# Recognition of NlpE by a nanobody

The site on the Sphingomonas copper resistance protein NlpE posed a problem of mixed chemistry. Nonpolar side chains from helix and strand lay beside loops bearing charges and exposed peptide groups. A binder had to cover the former while compensating the latter for any water it displaced.

Target sequence: MIRPGLMLAALLMAPAPAMAEPQGLPGHYYLSGMTEVGSELLLRGDGRYRWMLAYGALDLAVEGSWTRSGDMLTLVADPGTLAEDGMESIFARMVLRIEHDGALVPTENLRGAYRKAP

Starting nanobody: QVQLQESGGGLVQPGGSLRLSCIASGRLSSPLVLGWFRQVPGKERTFVSGINNKDDDTYYVNSVKGRFTISRDRAKNTVYLQMNSLKPEDTAVYYCAALDLMQDAAYWGQGTQVTVSS

Computed backbone of the complex, before any changes:
């Protein structure tokens, strides 16, 4: 009698990296490489995020959920938490590339790199 | 080198209308957002309305939704703000802006005064 449950457990523990979330992703990140723009990104271990951007007279804030697929980090704002027709909607969905050194680089709309606070 | 020139401000009674224009000289092909900010004496400049340069999506601060309409004419490099149902609280200097988060740059016009008074 062969028990397939043993093989399923081995797959979940060994070859399924999604169960072993990158332990270094959660944290508080600051945007670098910009002089006129201030921005912060908080990634929580529970899959939640908060994001803010300050740019002269523009102040934006977004919160929601993050997910990772390979070297891509996706941030999605919570439904109904953005002002209708607010500028925050530009950043309702953000995709960032996870660099080898742990920096998070936006793929569009924003230059710079998010780096963890010391 | 982008220069922005506002026009169309003035004195109107409550409930009246004005149309602001902003003509750009130089290239506008790179900015993320074209839009309008306003400043009341003694206060910080605040966001009013914007248009996304890529897809023409529009943004408004809550206090002007339903009363103000932003639009653009790409051939003329001109952005418009139609202001209807004006209130005394709309009294401010209105600034045209081109915000380029990919270039870490913001361009501002000289401002145009809007006064709403009985």
């Amino acid at each position: 009698m062969i028990r397939p449950g043993l093989m399923l457990a081995a797959l979940l523990m060994a070859p399924a990296p999604a169960m072993a979330e990158p332990q270094g992703l959660p944290g508080h990140y600051y945007l670098s490489g910009m002089t006129e723009v201030g921005s912060e990104l908080l990634l929580r271990g529970d899959g939640r995020y908060r994001w803010m951007l300050a740019y002269g007279a523009l102040d934006l804030a977004v919160e929601g959920s993050w997910t990772r697929s390979g070297d891509m980090l996706t941030l999605v704002a919570d439904p109904g938490t953005l002002a209708e027709d607010g500028m925050e909607s530009i950043f309702a969905r953000m995709v960032l590339r996870i660099e080898h050194d742990g920096a998070l680089v936006p793929t569009e709309n924003l230059r710079g790199a998010y780096r963890k606070a010391p | 080198q982008v220069q922005l020139q506002e026009s169309g401000g003035g004195l109107v009674q409550p409930g009246g209308s004005l149309r602001l224009s902003c003509i750009a000289s130089g290239r506008l092909s790179s900015p993320l957002v074209l839009g309008w900010f306003r400043q009341v004496p003694g206060k910080e400049r605040t966001f009013v309305s914007g248009i996304n340069n890529k897809d023409d999506d529009t943004y408004y601060v809550n206090s002007v939704k339903g009363r103000f309409t932003i639009s653009r004419d790409r051939a003329k490099n001109t952005v418009y703000l139609q202001m209807n149902s004006l209130k005394p609280e709309d009294t401010a200097v209105y600034y045209c802006a081109a915000l380029d988060l990919m270039q870490d740059a913001a361009y501002w016009g000289q401002g145009t005064q809007v006064t709403v008074s009985s």

All structures and binding outcomes here were computed, and none was measured. Residues were numbered sequentially along each chain, without an antibody numbering scheme. Each mutant was compared with the parent sequence, the best design at that point, and a mutation was carried forward only where stated.

## 1. Y59R

The Y59R mutant was predicted to bind less tightly than the parent sequence. In the binder's CDR2, Y59 had lain against target D85, G86, M87 and I90. Arginine might have been expected to pair with the aspartate, but the mutant could not be placed reliably. A flat ring probably suited this stretch better than a flexible cation.

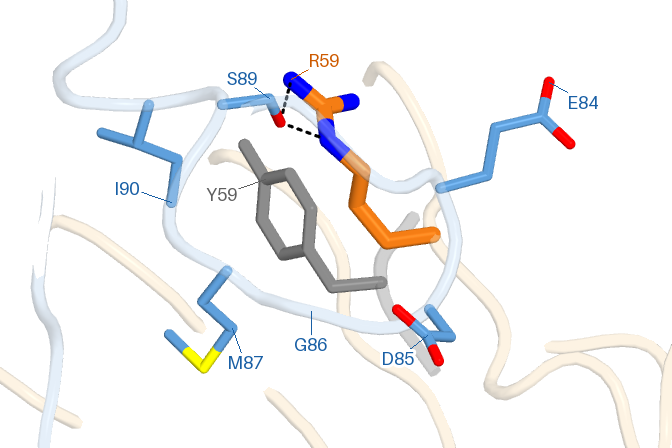
Y59R, with the old side chain gray, the new one orange and target residues, including D85, M87 and I90, blue. Each close-up shows one of several predicted models, with close polar atoms joined by dashes; the text goes by what most predictions agree on, which may be fewer bonds.

## 2. L101R

With L101R, predicted affinity fell sharply. L101 in CDR3 had contacted target Y55 and L110 while its backbone hydrogen-bonded to that of target R111. No dependable binding geometry emerged for the mutant, plausibly because a charge was costly to bury among these neighbors.

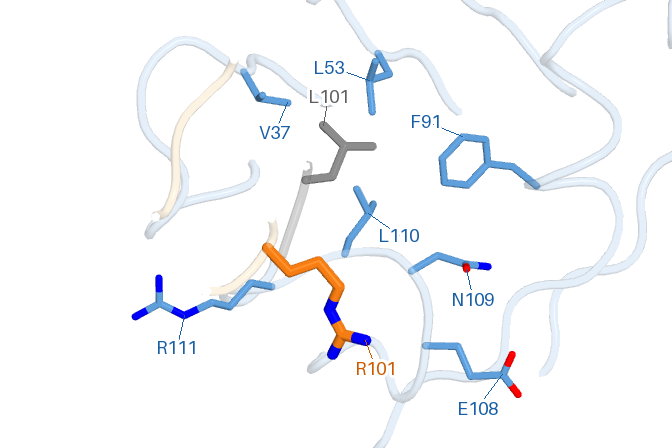
L101R among target residues including L53, F91, L110 and R111.

## 3. D104Y

Modelling indicated that D104Y weakened the interface. D104 in CDR3 had rested against target M34 and E36, hydrogen-bonding to T35 and to the backbone of T35 and E36. Tyrosine only grazed target T35 and Y55. Binder L99 and A105 also lost their interactions with Y55, and binder R45 left target A57. The ring seemed unable to replace a compact hydrogen-bond acceptor.

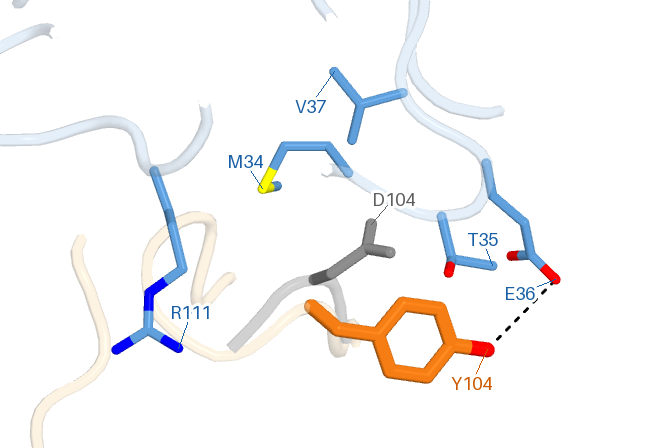
D104Y beside target M34, T35, E36, V37 and R111.

## 4. A106I

Set against the parent sequence, A106I ranked higher for predicted binding and was carried forward. Alanine at this CDR3 position had touched target Y55 and formed a backbone hydrogen bond to it. Isoleucine kept the contact without the bond, and binder R45 lost contact with target A57. More nonpolar surface against the tyrosine ring may have outweighed those losses.

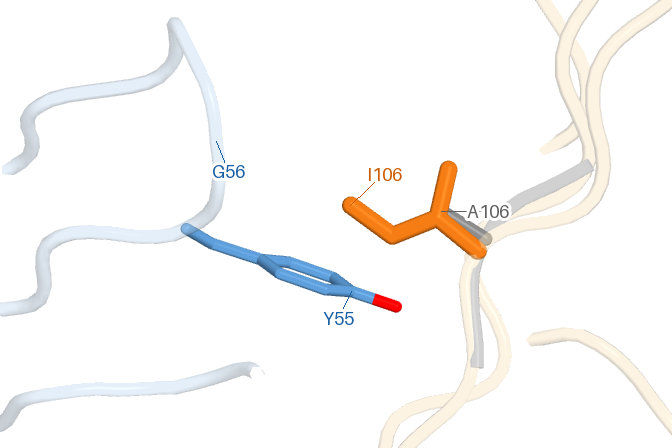
A106I beside target Y55 and G56.

## 5. N52D

Under N52D, computed binding was worse. N52 in CDR2 had only brushed target I90, and aspartate made no persistent contact, although binder M102 gained a backbone hydrogen bond to target R111. These contacts did not explain the decline.

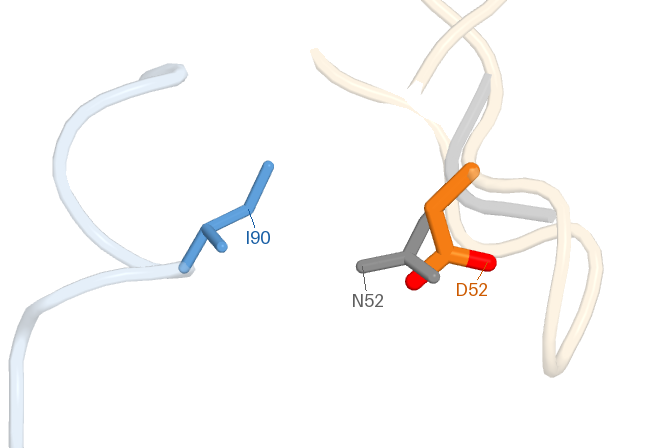
N52D near target I90.

## 6. D104I

With D104I in place, the target was predicted to be engaged less well. In the current parent sequence, D104 hydrogen-bonded to target T35 and E36 and formed a salt bridge with target R111. Isoleucine lost these interactions, touching target M34 and bonding to target Y55 through its backbone. Binder L99 shifted from Y55 to target L58, and binder D100 lost its backbone bond to Y55. A hydrocarbon side chain presumably left the target loop's polar groups unsatisfied.

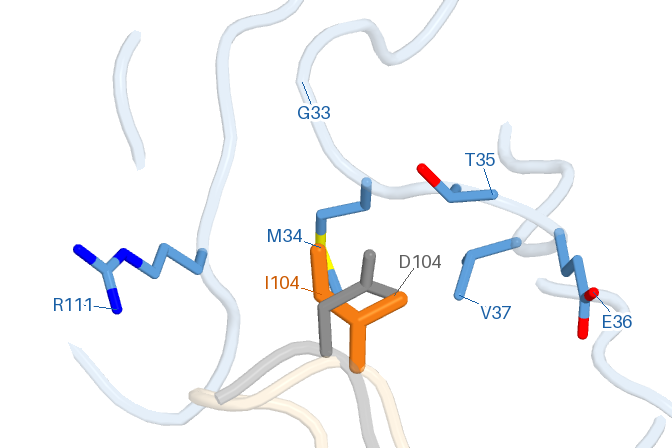
D104I with target M34, T35, E36 and R111.

## 7. D104N

The modelled D104N complex was less tight than that of the parent sequence. Asparagine retained contact with target M34 and a hydrogen bond to T35, and added a backbone bond to target Y55. It gave up the salt bridge and the bonds to the target backbone, while binder L99 and D100 lost their hold on Y55. In this setting the exchange apparently cost more than it returned.

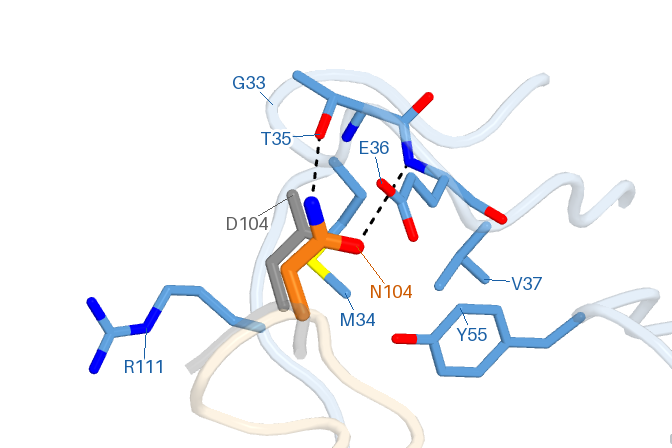
D104N with target M34, T35, Y55 and R111.

## 8. Y59Q

Affinity was expected to drop steeply with Y59Q. The binder's tyrosine had spanned target D85, G86, M87 and I90, whereas the glutamine mutant found no trustworthy placement. Together with the arginine result, this suggested a need for the ring's broad surface.

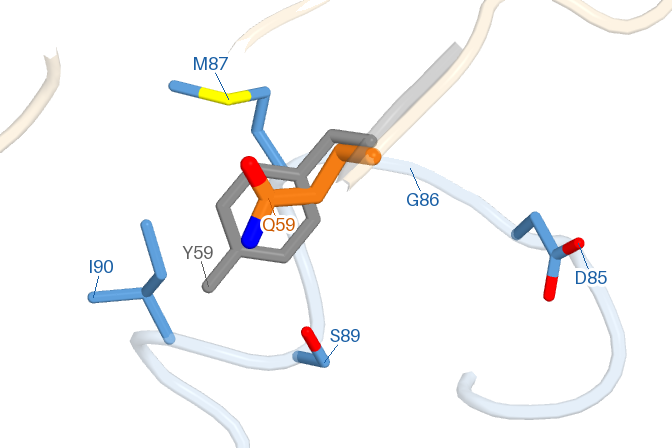
Y59Q beside target D85, G86, M87 and I90.

## 9. L32I

According to the model, L32I weakened the interface. Both isomers at this CDR1 position contacted target I90 and N109, so the contacts offered no explanation. Branching closer to the backbone may have impaired the fit.

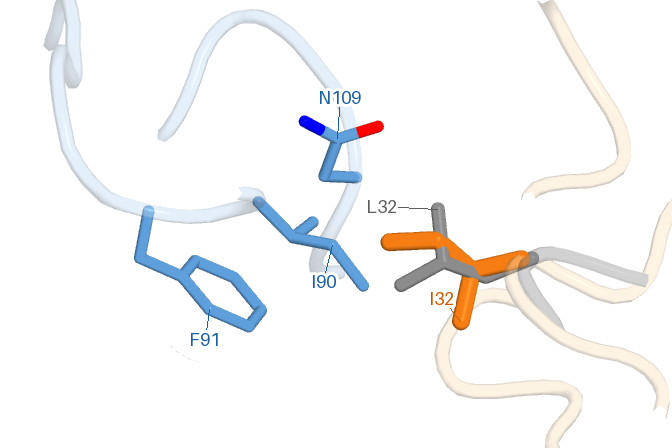
L32I beside target I90, F91 and N109.

## 10. K54Y

Compared with the parent sequence, K54Y ranked about equally for predicted binding and was not retained. K54 in CDR2 had made only glancing contact with target E108, and tyrosine found no lasting partner. Binder D104 gained a hydrogen bond to the backbone of target V37. Position 54 appeared peripheral.

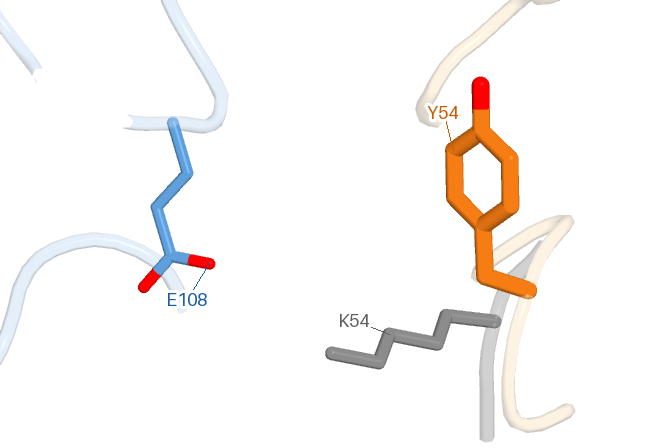
K54Y near target E108.

## 11. D104F

Under D104F, predicted binding was far worse. Phenylalanine could supply neither the aspartate's hydrogen bonds to target T35 and E36 nor its salt bridge to R111, and the mutant's binding geometry remained uncertain. As with tyrosine, aromatic bulk seemed ill matched to this loop.

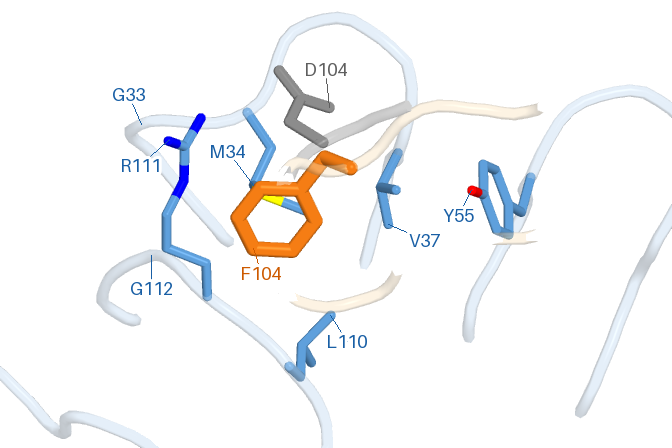
D104F laid onto the earlier design's pose, with target M34, V37, Y55 and R111.

## 12. V33L

Carrying V33L, the nanobody engaged the target less well in the model. Valine and leucine at this CDR1 position both met target M87, but binder D100 lost its backbone hydrogen bond to target Y55. The longer side chain gained no partner and may have disturbed nearby packing.

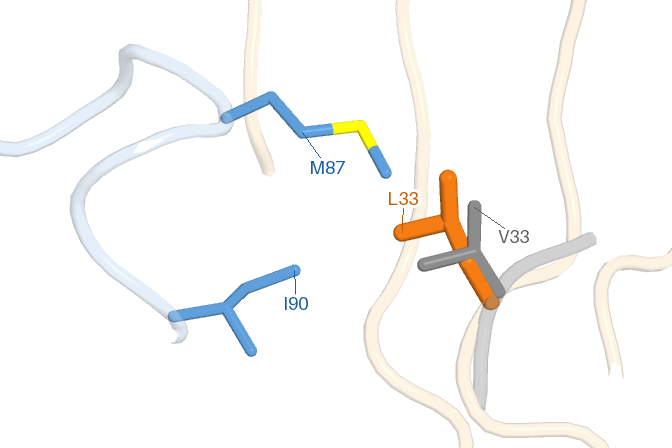
V33L beside target M87 and I90.

## 13. L99I

The L99I mutant was predicted to bind more tightly and became the parent sequence. This CDR3 side chain exchanged contact with target Y55 for target M87. Binder D104 gained a hydrogen bond to the backbone of target V37, and binder I106 a backbone bond to Y55, while binder D100, L101 and A105 lost interactions with Y55. The benefit may have come from a resettling of the whole loop.

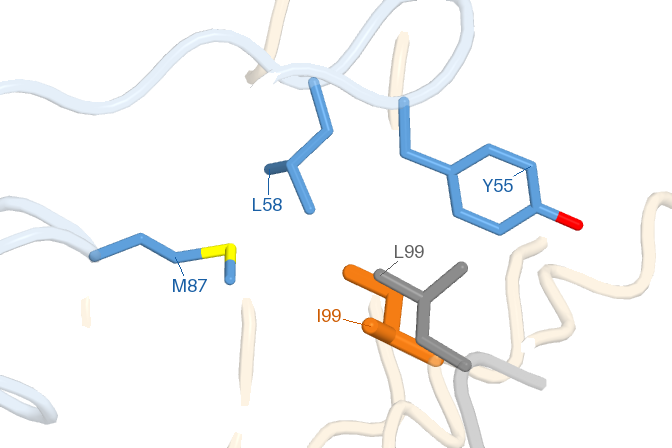
L99I among target Y55, L58 and M87.

## 14. D104N

When D104N was made alongside I99, predicted affinity increased, and the mutation was kept. Aspartate had hydrogen-bonded to target T35 and the backbone of T35, E36 and V37. Asparagine kept the bond to the T35 backbone, lay against M34 and T35, and bonded to target Y55 through its own backbone, as binder I106 ceased to do. Binder R45, K65 and L101 gained interactions with target A57, E84 and Y55, respectively.

The same mutation had been unfavorable in mutant 7, whose parent differed only at position 99. Its predicted effect therefore depended on that residue, perhaps through the seating of CDR3.

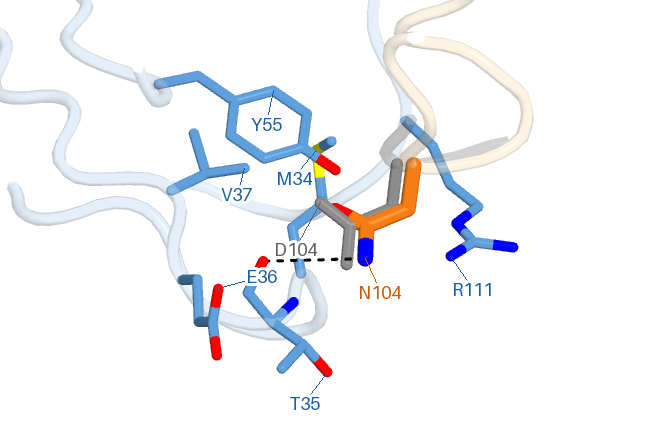
D104N with target M34, T35, E36, V37 and Y55.

## 15. L101F

The model indicated that L101F greatly weakened the interface. Leucine had contacted target Y55, L58 and L110. Phenylalanine kept the last two and reached target L53 and F91, but lost Y55 and the backbone bond with R111. Binder L32 and R45 lost contact with target F91 and A57, and binder K65 traded its bond to target E84 for a salt bridge with D85. The added bulk probably displaced more than it contributed.

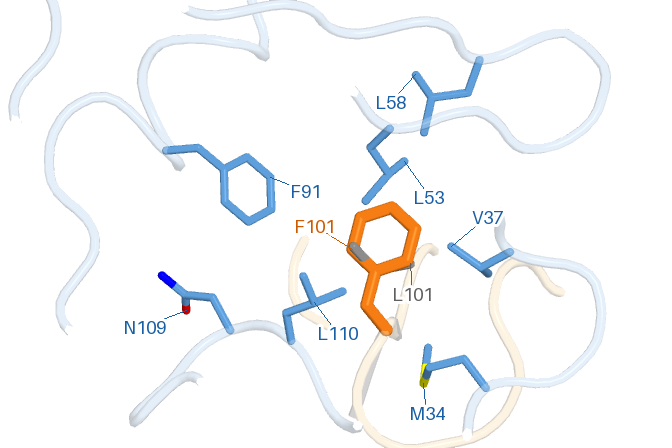
L101F among target L53, L58, F91 and L110.

## 16. L101Y

Against the parent sequence, L101Y ranked far lower for predicted binding. Of leucine's target partners, tyrosine retained only L110, and the backbone bond with R111 was again absent. Binder L32, R45 and I99 parted from target F91, A57 and L58, respectively. The site appeared to select for leucine's shape as well as its nonpolar character.

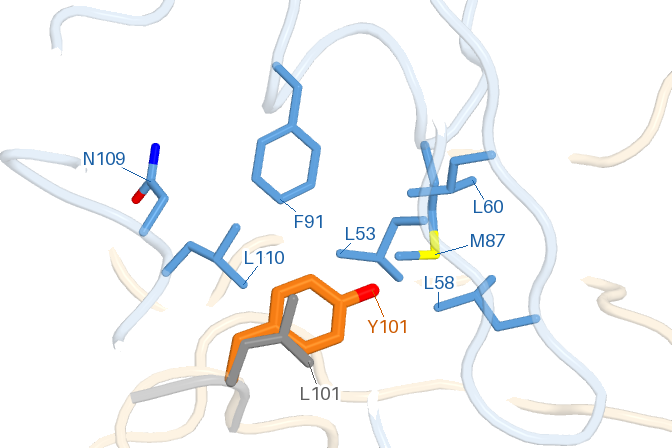
L101Y among target L53, L58, F91 and L110.

## 17. N104T

Under N104T, computed binding was much worse. Threonine preserved the contact with target M34 and the backbone bond to Y55, but lost asparagine's interactions with T35. Binder L101 also lost its backbone bond with target R111, and binder R45 its contact with target A57. Though polar, threonine was perhaps too short and branched to reach the loop's backbone.

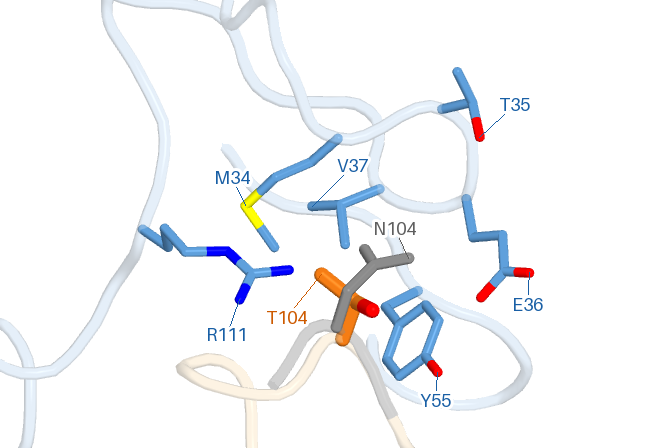
N104T with target M34, T35, Y55 and R111.

## The resulting design

The best design was mutant 14, which combined L99I, D104N and A106I. Its predicted binding was far better than that of the starting nanobody, and its interface was modelled with confidence.

Final sequence: QVQLQESGGGLVQPGGSLRLSCIASGRLSSPLVLGWFRQVPGKERTFVSGINNKDDDTYYVNSVKGRFTISRDRAKNTVYLQMNSLKPEDTAVYYCAAIDLMQNAIYWGQGTQVTVSS

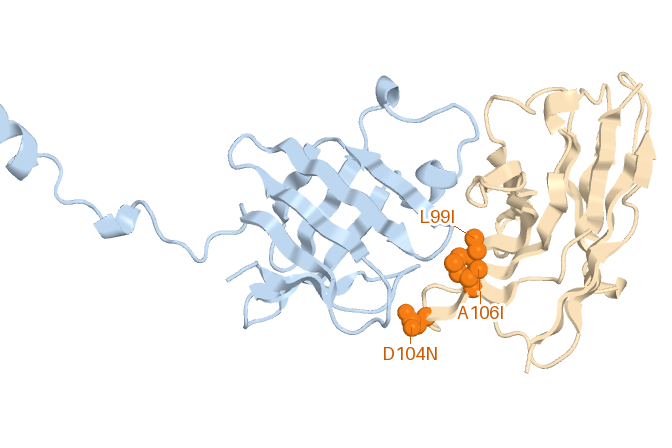
The final complex, with the target pale blue, the binder pale orange and the side chains changed by L99I, D104N and A106I as orange spheres.

## What the site favored

The predictions favored closely fitted nonpolar side chains supported by backbone hydrogen bonds. Binder position 101 called for leucine, lying among target Y55, L58 and L110 with its backbone paired to R111. Position 59 called for tyrosine across target D85, G86, M87 and I90. Isoleucine was preferred at binder positions 99 and 106, which finally met target L58 and Y55, while binder L32 and V33 suited target I90 and M87 better than the close relatives tried.

At binder position 104, the target loop around T35 favored a compact hydrogen-bonding group: aspartate alongside L99, or asparagine alongside I99. The predictions argued against aromatic or beta-branched residues at 104, rings or positive charge at 101, flexible polar replacements at 59, and aspartate at 52.